Q: The target is small nuclear ribonucleoprotein Sm D2: MSARPMEEDTEKTEEEEFSTGPLSVLTMSVKNNTQVLINCRNNKKLLGRVKAFDRHCNMVLENVKEMWTEVPKTGKGKKKAKPVNKDRFISKMFLRGDSVIIVLRNPK

The starting minibinder is: EYVVFDDKVLKQLYKSIEEFAKNAKYYNENGQPLFAIPFKDSNGKEFYLLVLGYKPEEIIEFLKELGKDKKIPFQ

Backbone model:
């Protein structure tokens, strides 16, 4: 559909959006307790399970492996500045929806 | 055990993202396309990609990061 529908009250369509719209990806993660990979705007990746979410994609995540890459300052040349992969475990966290770029869900 | 993203799958995924963004029915609060794409990895395993606010630069960077790892160890 190339044209945007008439403005609608988002509160009245929330249940439909969660069951049939694109946010159903998150609904299925909650229902099936499946892992998702989340790409965030702060260059962090989160591998975890969605416990709860809302229409703004704010999320409560559990058993999270937070992953990112750092480049040491002392190695400015490409041959000297190899990225270093970092990670940490977070048992439970809140994620603001406005920091989320992409969610990848494994359907099992 | 592992999701595998070879260059062929990544190129196909990028093209699909552009097409879904062009035809998106939902938009986020900033007016950016919001959509979900089913796709298959290099082993034929089906996955779902949710894009919460399409920006080409961010999508390209995401795909470059996937291409570096090529494998994601879902449990």
């Amino acid at each position: 559909m190339s044209a945007r529908p008439m403005e609608e009250d988002t509160e009245k369509t929330e249940e439909e959006e969660f069951s049939t719209g694109p946010l159903s990806v998150l609904t299925m993660s909650v229902k099936n307790n499946t892992q998702v990979l989340i790409n965030c705007r702060n260059n962090k990746k989160l591998l975890g399970r969605v416990k709860a979410f809302d229409r703004h994609c704010n999320m409560v995540l559990e058993n999270v492996k937070e992953m990112w890459t750092e480049v040491p300052k002392t190695g400015k040349g490409k041959k000297k500045a190899k990225p270093v992969n970092k990670d940490r475990f977070i048992s439970k966290m809140f994620l603001r929806g406005d920091s989320v770029i992409i969610v990848l869900r494994n359907p099992k | 055990e592992y999701v595998v993203f070879d260059d062929k799958v990544l190129k196909q995924l990028y093209k699909s993202i552009e097409e879904f963004a062009k035809n998106a029915k939902y938009y986020n609060e900033n007016g950016q396309p919001l959509f979900a794409i089913p796709f298959k990895d290099s082993n034929g395993k089906e996955f779902y990609l949710l894009v919460l606010g399409y920006k080409p630069e961010e999508i390209i960077e995401f795909l470059k990061e996937l291409g570096k790892d090529k494998k994601i160890p879902f449990q």

A: All structures and binding effects discussed here are computed, not measured.

Q: Binder Tyr48 pairs its backbone with target Arg105 and rests against Pro107, while binder Pro73 grazes target Gln35 and Leu47. Does Y48V/P73K leave the target bound more firmly than the starting design does?

A: Yes, more firmly, by prediction. Val48 keeps the backbone hydrogen bond and meets target Val25, and Lys73 only skims Leu47. Valine may suit this strand position, but neither change is tested alone. This design becomes the template, the best so far, on which further changes are made.

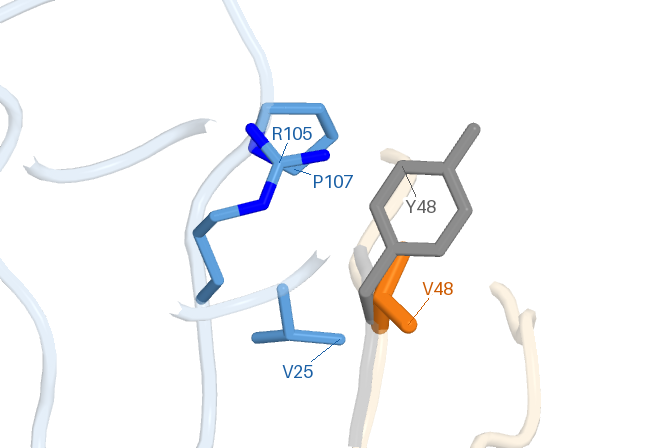
Y48V near target Val25, Arg105 and Pro107, with the old side chain gray, the new one orange and target residues blue. In every panel, a dashed line is a polar contact in that particular model; the text follows the consensus of the predictions, so the two can differ.

Q: Leu34, in a binder loop, touches target Pro22. Gain, loss or no change from L34I?

A: No predicted change. Isoleucine also reaches Pro22, so the two similar side chains seem interchangeable. The template stays.

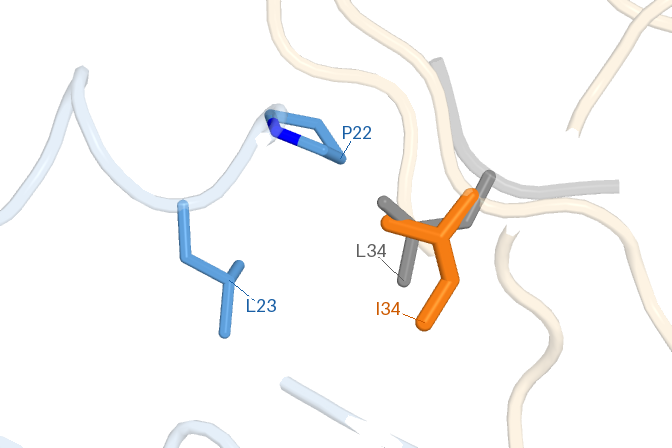
L34I beside target Pro22 and Leu23.

Q: Binder loop residue Lys71 has no lasting contact with the target. Is K71R a gain or a loss, in your view?

A: A large gain, as modelled. Arg71 hydrogen-bonds to the backbone of target Trp68 and Lys86, lies against Met67 and Asn85, and bonds through its own backbone to Lys65. Its broad guanidinium group offers several hydrogen-bond donors, which probably outweighs the nearby positive charge of target Lys45. K71R joins the template.

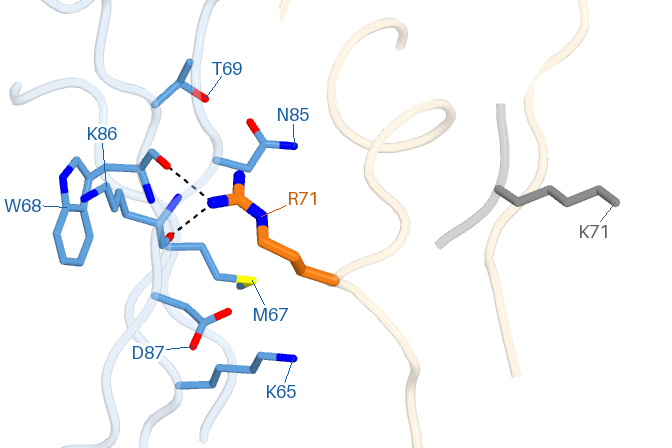
K71R, with the old binder overlaid on the new pose, among target Lys65, Met67, Trp68, Asn85 and Lys86.

Q: Phe39, on the binder's first strand, leans on target Leu104. Is F39Y deleterious to binding?

A: Yes, severely so in the prediction. Tyr39 makes no stable target contact, perhaps because its hydroxyl is costly to bury in nonpolar surroundings. Phe39 stays.

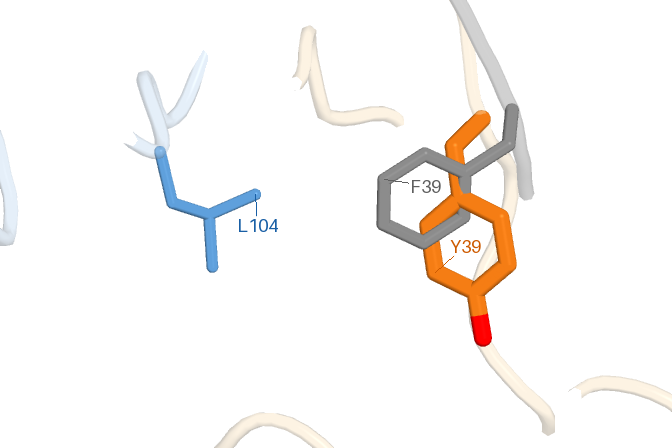
F39Y next to target Leu104.

Q: Binder Phe5 has no firm target contact in the template, and Ile59, on the second helix, touches target Ile102. Would F5L/I59V bind any differently?

A: No, the computed binding is essentially the same. Leu5 remains unengaged and Val59 still reaches Ile102, so the lost methyl group seems dispensable. Neither change is kept.

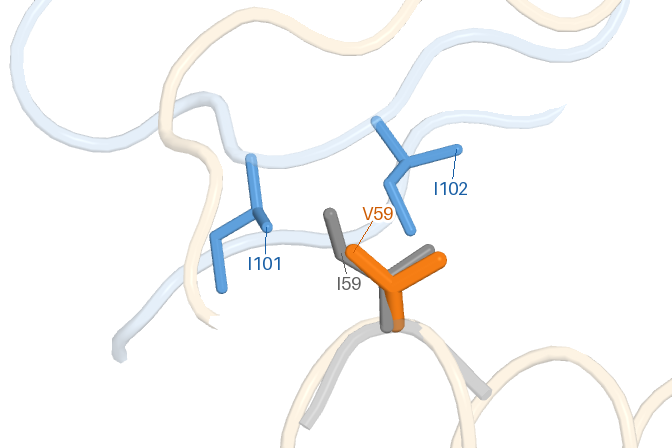
I59V beside target Ile101 and Ile102.

Q: Binder loop residue Asp69 forms a salt bridge with target Lys45. Would D69N be a gain or a loss?

A: A large predicted loss. Neutral Asn69 gives up the bridge, and binder Arg71 loses its contacts with target Lys65 and Met67. The aspartate may help position this loop, beyond simply pairing charges. Asp69 stays.

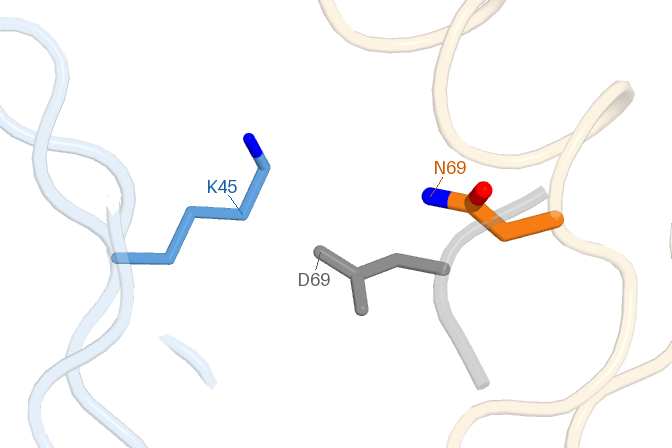
D69N near target Lys45.

Q: Binder Val51 brushes target Ile101 and Ile102. On the binder's helix, Phe62 meets target Asn39 and Ile101, and Leu66 meets Leu37 and Lys45. Does V51A/F62I/L66I hold the target more firmly than the template does?

A: No, about as firmly, by prediction. Ala51 remains marginal, both isoleucines keep the old partners, and Ile62 adds target Ile102. The Asp69 salt bridge disappears without a net penalty, suggesting that the bridge itself is not essential. The template is unchanged.

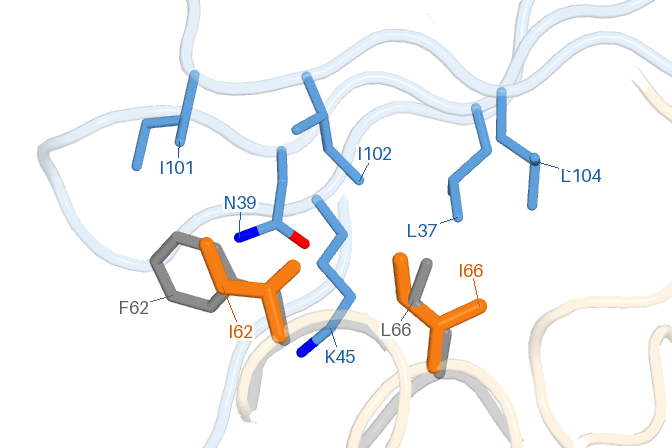
F62I and L66I facing target Leu37, Asn39, Lys45, Ile101 and Ile102.

Q: Binder Val48 touches target Val25 and Arg105, Leu52 sits against target Cys57 and Val100, and Arg71 bonds to target Lys65, Trp68 and Lys86. Gain, loss or no change from V48A/L52F/R71E?

A: A large computed loss. Ala48 lets go of Val25, Phe52 adds contact with target Ile101 and Val103, and Glu71 merely grazes Asn85. Losing the arginine's hydrogen bonds is a plausible cause, though the three effects cannot be separated. None is carried forward.

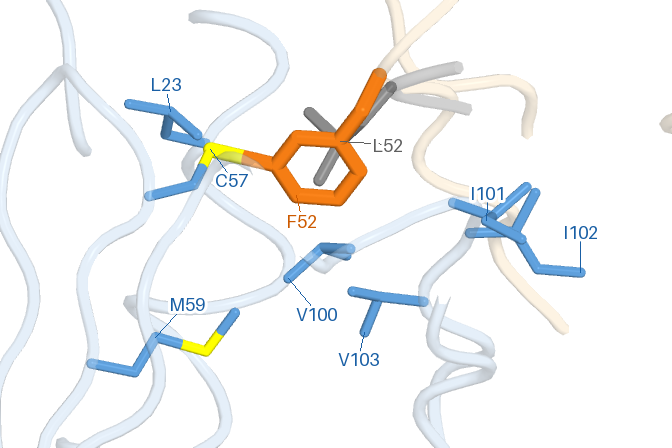
L52F among target Cys57, Val100, Ile101 and Val103.

Q: Binder Leu66 lies against target Leu37 and Lys45. Do you see L66F as a gain or a loss?

A: Seemingly neither; the prediction is a wash. Phe66 keeps both partners and also reaches target Asn39, Ile102 and Leu104, while binder Phe74 loses Leu104. One contact may simply replace another. Leu66 stays.

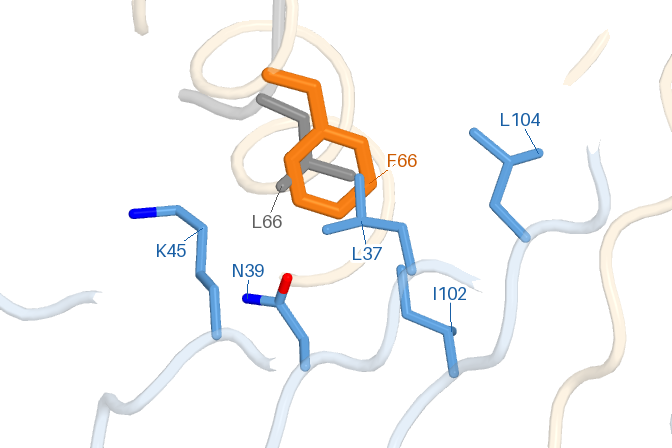
L66F amid target Leu37, Asn39, Lys45, Ile102 and Leu104.

Q: Phe47, on the binder's second strand, touches target Leu104 and Pro107, while binder Phe62 and Leu66 cover target Asn39, Ile101, Leu37 and Lys45. Is F47W/F62I/L66I deleterious?

A: No, it is predicted to be advantageous. Trp47 spans target Leu104, Arg105 and Asn106, and binder Glu1 gains a hydrogen bond to Asn106. The isoleucines keep the old partners and add Ile102. They are neutral alongside V51A, so the larger indole ring is the likeliest contributor, although F47W is not tested alone. All three changes enter the template.

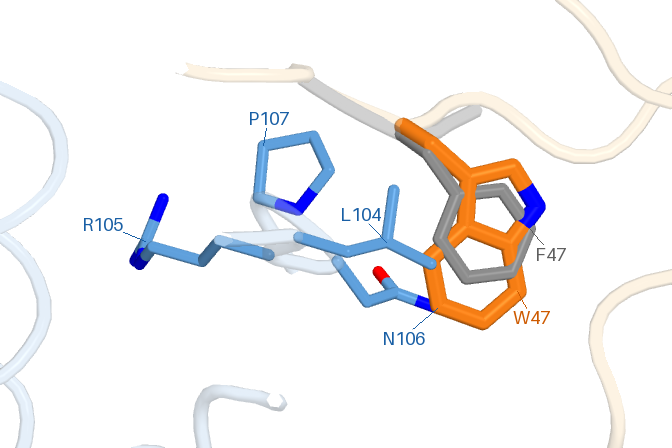
F47W along target Leu104, Arg105, Asn106 and Pro107.

Q: Binder Leu34 now touches target Pro22 and Leu23, and binder Ile72 touches target Leu37 and Met67. Would L34I/I72L bind any differently from the template?

A: No, essentially no differently in the model. Ile34 loses Leu23 and Leu72 adds target Lys45. Both loop sites seem to tolerate a reshaped aliphatic side chain. The template stands.

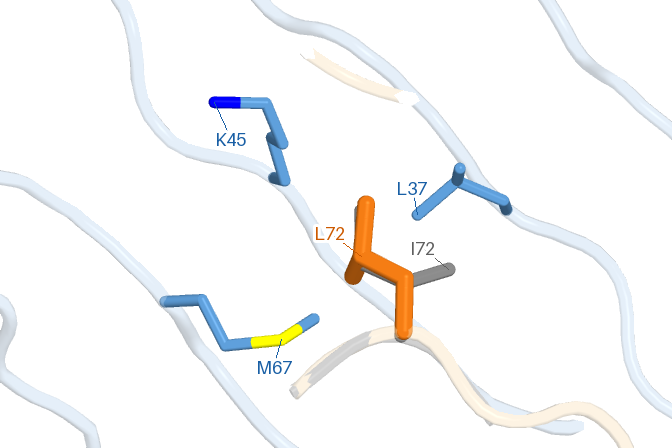
I72L near target Leu37, Lys45 and Met67.

Q: Glu65, on the binder's helix, only skims target Lys45. Would E65W be a gain or a loss?

A: Neither one, as computed. Trp65 finds no lasting partner, so this position probably lies at the margin of the interface. Glu65 stays.

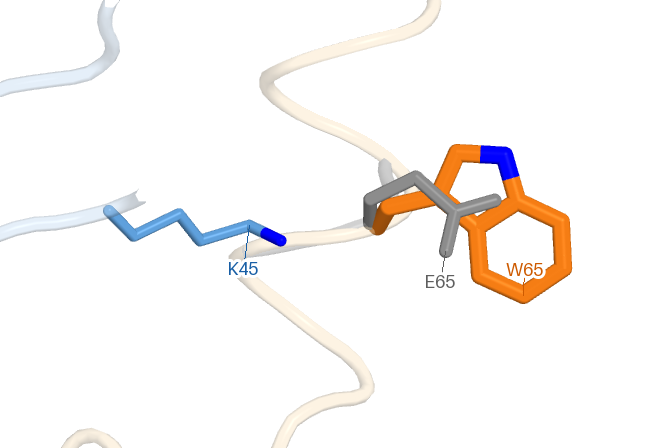
E65W near target Lys45.

Q: Binder Trp47 covers target Leu104 to Asn106, Leu50 nestles among target Pro22, Leu23, Val25, Leu26 and Val103, and Leu63 grazes target Ile102. Does W47I/L50W/L63V leave the target bound more firmly?

A: No, far less firmly, by prediction. Ile47 retains only Leu104, and Val63 has no stable contact. Trp50 adds target Cys57 and a hydrogen bond to the Pro22 backbone, but binder Ala36 loses Pro22. Lost coverage at 47 and crowding at 50 could both contribute. The design is dropped.

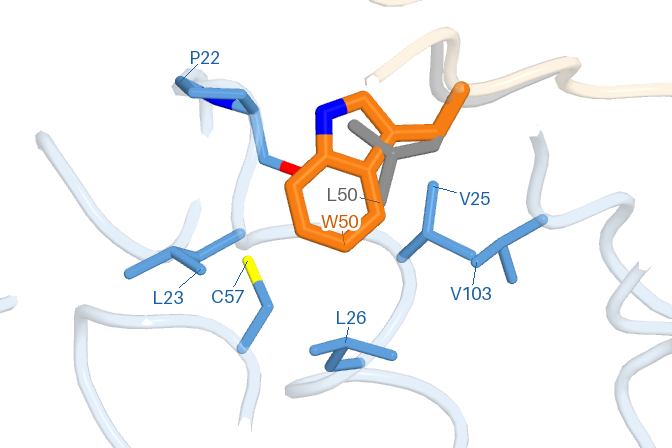
L50W among target Pro22, Leu23, Val25, Leu26, Cys57 and Val103.

Q: Binder Val48 touches target Val25, and Leu50 occupies that same nonpolar pocket. Gain, loss or no change from V48F/L50Y?

A: A predicted loss. Phe48 adds target Pro107, but Tyr50 loses Leu26. A polar-tipped ring may fit the pocket poorly, though either change could be responsible. The template stays.

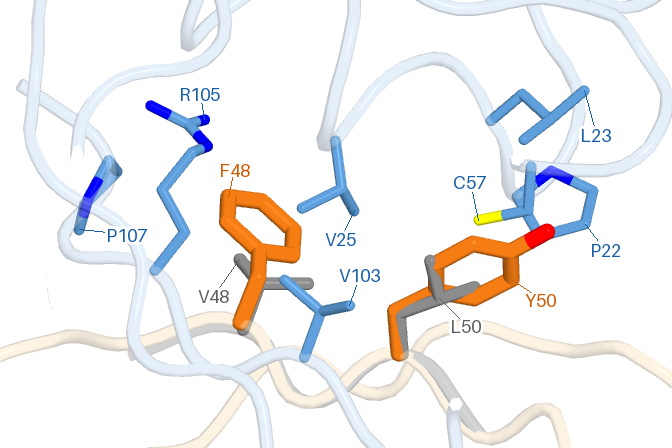
V48F and L50Y near target Pro22, Leu23, Val25, Val103 and Pro107.

Q: Besides filling that pocket, binder Leu50 pairs its backbone with target Val103. Is L50Q a gain or a loss, in your view?

A: A loss, as modelled. Gln50 keeps the pairing and hydrogen-bonds to the backbone of target Pro22, but loses Leu23 and Leu26. The new bond apparently cannot repay burying an amide in place of a hydrocarbon. Leu50 stays.

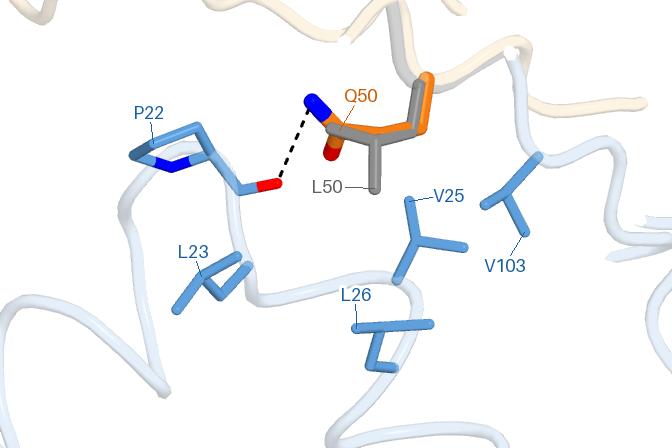
L50Q among target Pro22, Leu23, Val25, Leu26 and Val103.

Q: Binder Val48 rests on target Val25, and Ile62 on target Asn39, Ile101 and Ile102. Is V48E/I62K deleterious?

A: No, it is predicted to be neutral. Glu48 trades Val25 for a salt bridge with target Arg105. Lys62 keeps Asn39, leaves both isoleucines and hydrogen-bonds to target Asn43. Polar gains may offset nonpolar losses. The template is unchanged.

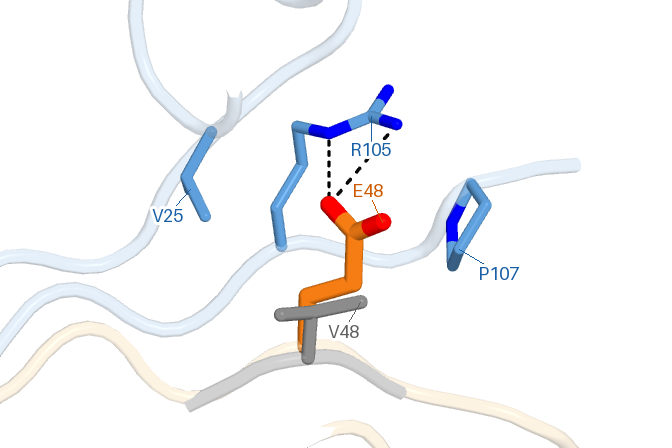
V48E near target Val25, Arg105 and Pro107.

Q: Which design is best overall?

A: The one carrying F47W/Y48V/F62I/L66I/K71R/P73K, which is predicted to bind far better than the start and has a confidently modelled interface: EYVVFDDKVLKQLYKSIEEFAKNAKYYNENGQPLFAIPFKDSNGKEWVLLVLGYKPEEIIEILKEIGKDKRIKFQ

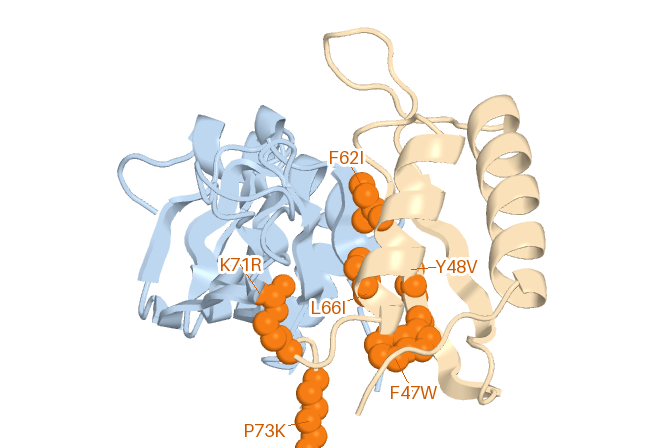
The final complex, with the target pale blue, the binder pale orange and the changed side chains as orange spheres.

Q: What does this target want from a binder?

A: The predictions favor backbone pairing from binder positions 48, 50, 52 and 53 to target Arg105, Val103 and Ile101, flanked by nonpolar side chains. On the binder, they favor leucine at 50 for the pocket around target Leu23 and Leu26, phenylalanine at 39 against target Leu104, and probably tryptophan at 47. In the loop, they favor arginine at 71 to bond with the target's backbone, supported by aspartate at 69.

Binder positions 34, 59, 62, 66 and 72 accept other hydrophobic side chains, and extra bulk at 65 or 66 brings no expected benefit. The changes to avoid are tyrosine at 39, asparagine at 69 and glutamine at 50. Large aromatics at 50 and glutamate at 71 also look unfavorable, though that evidence comes only from combined changes.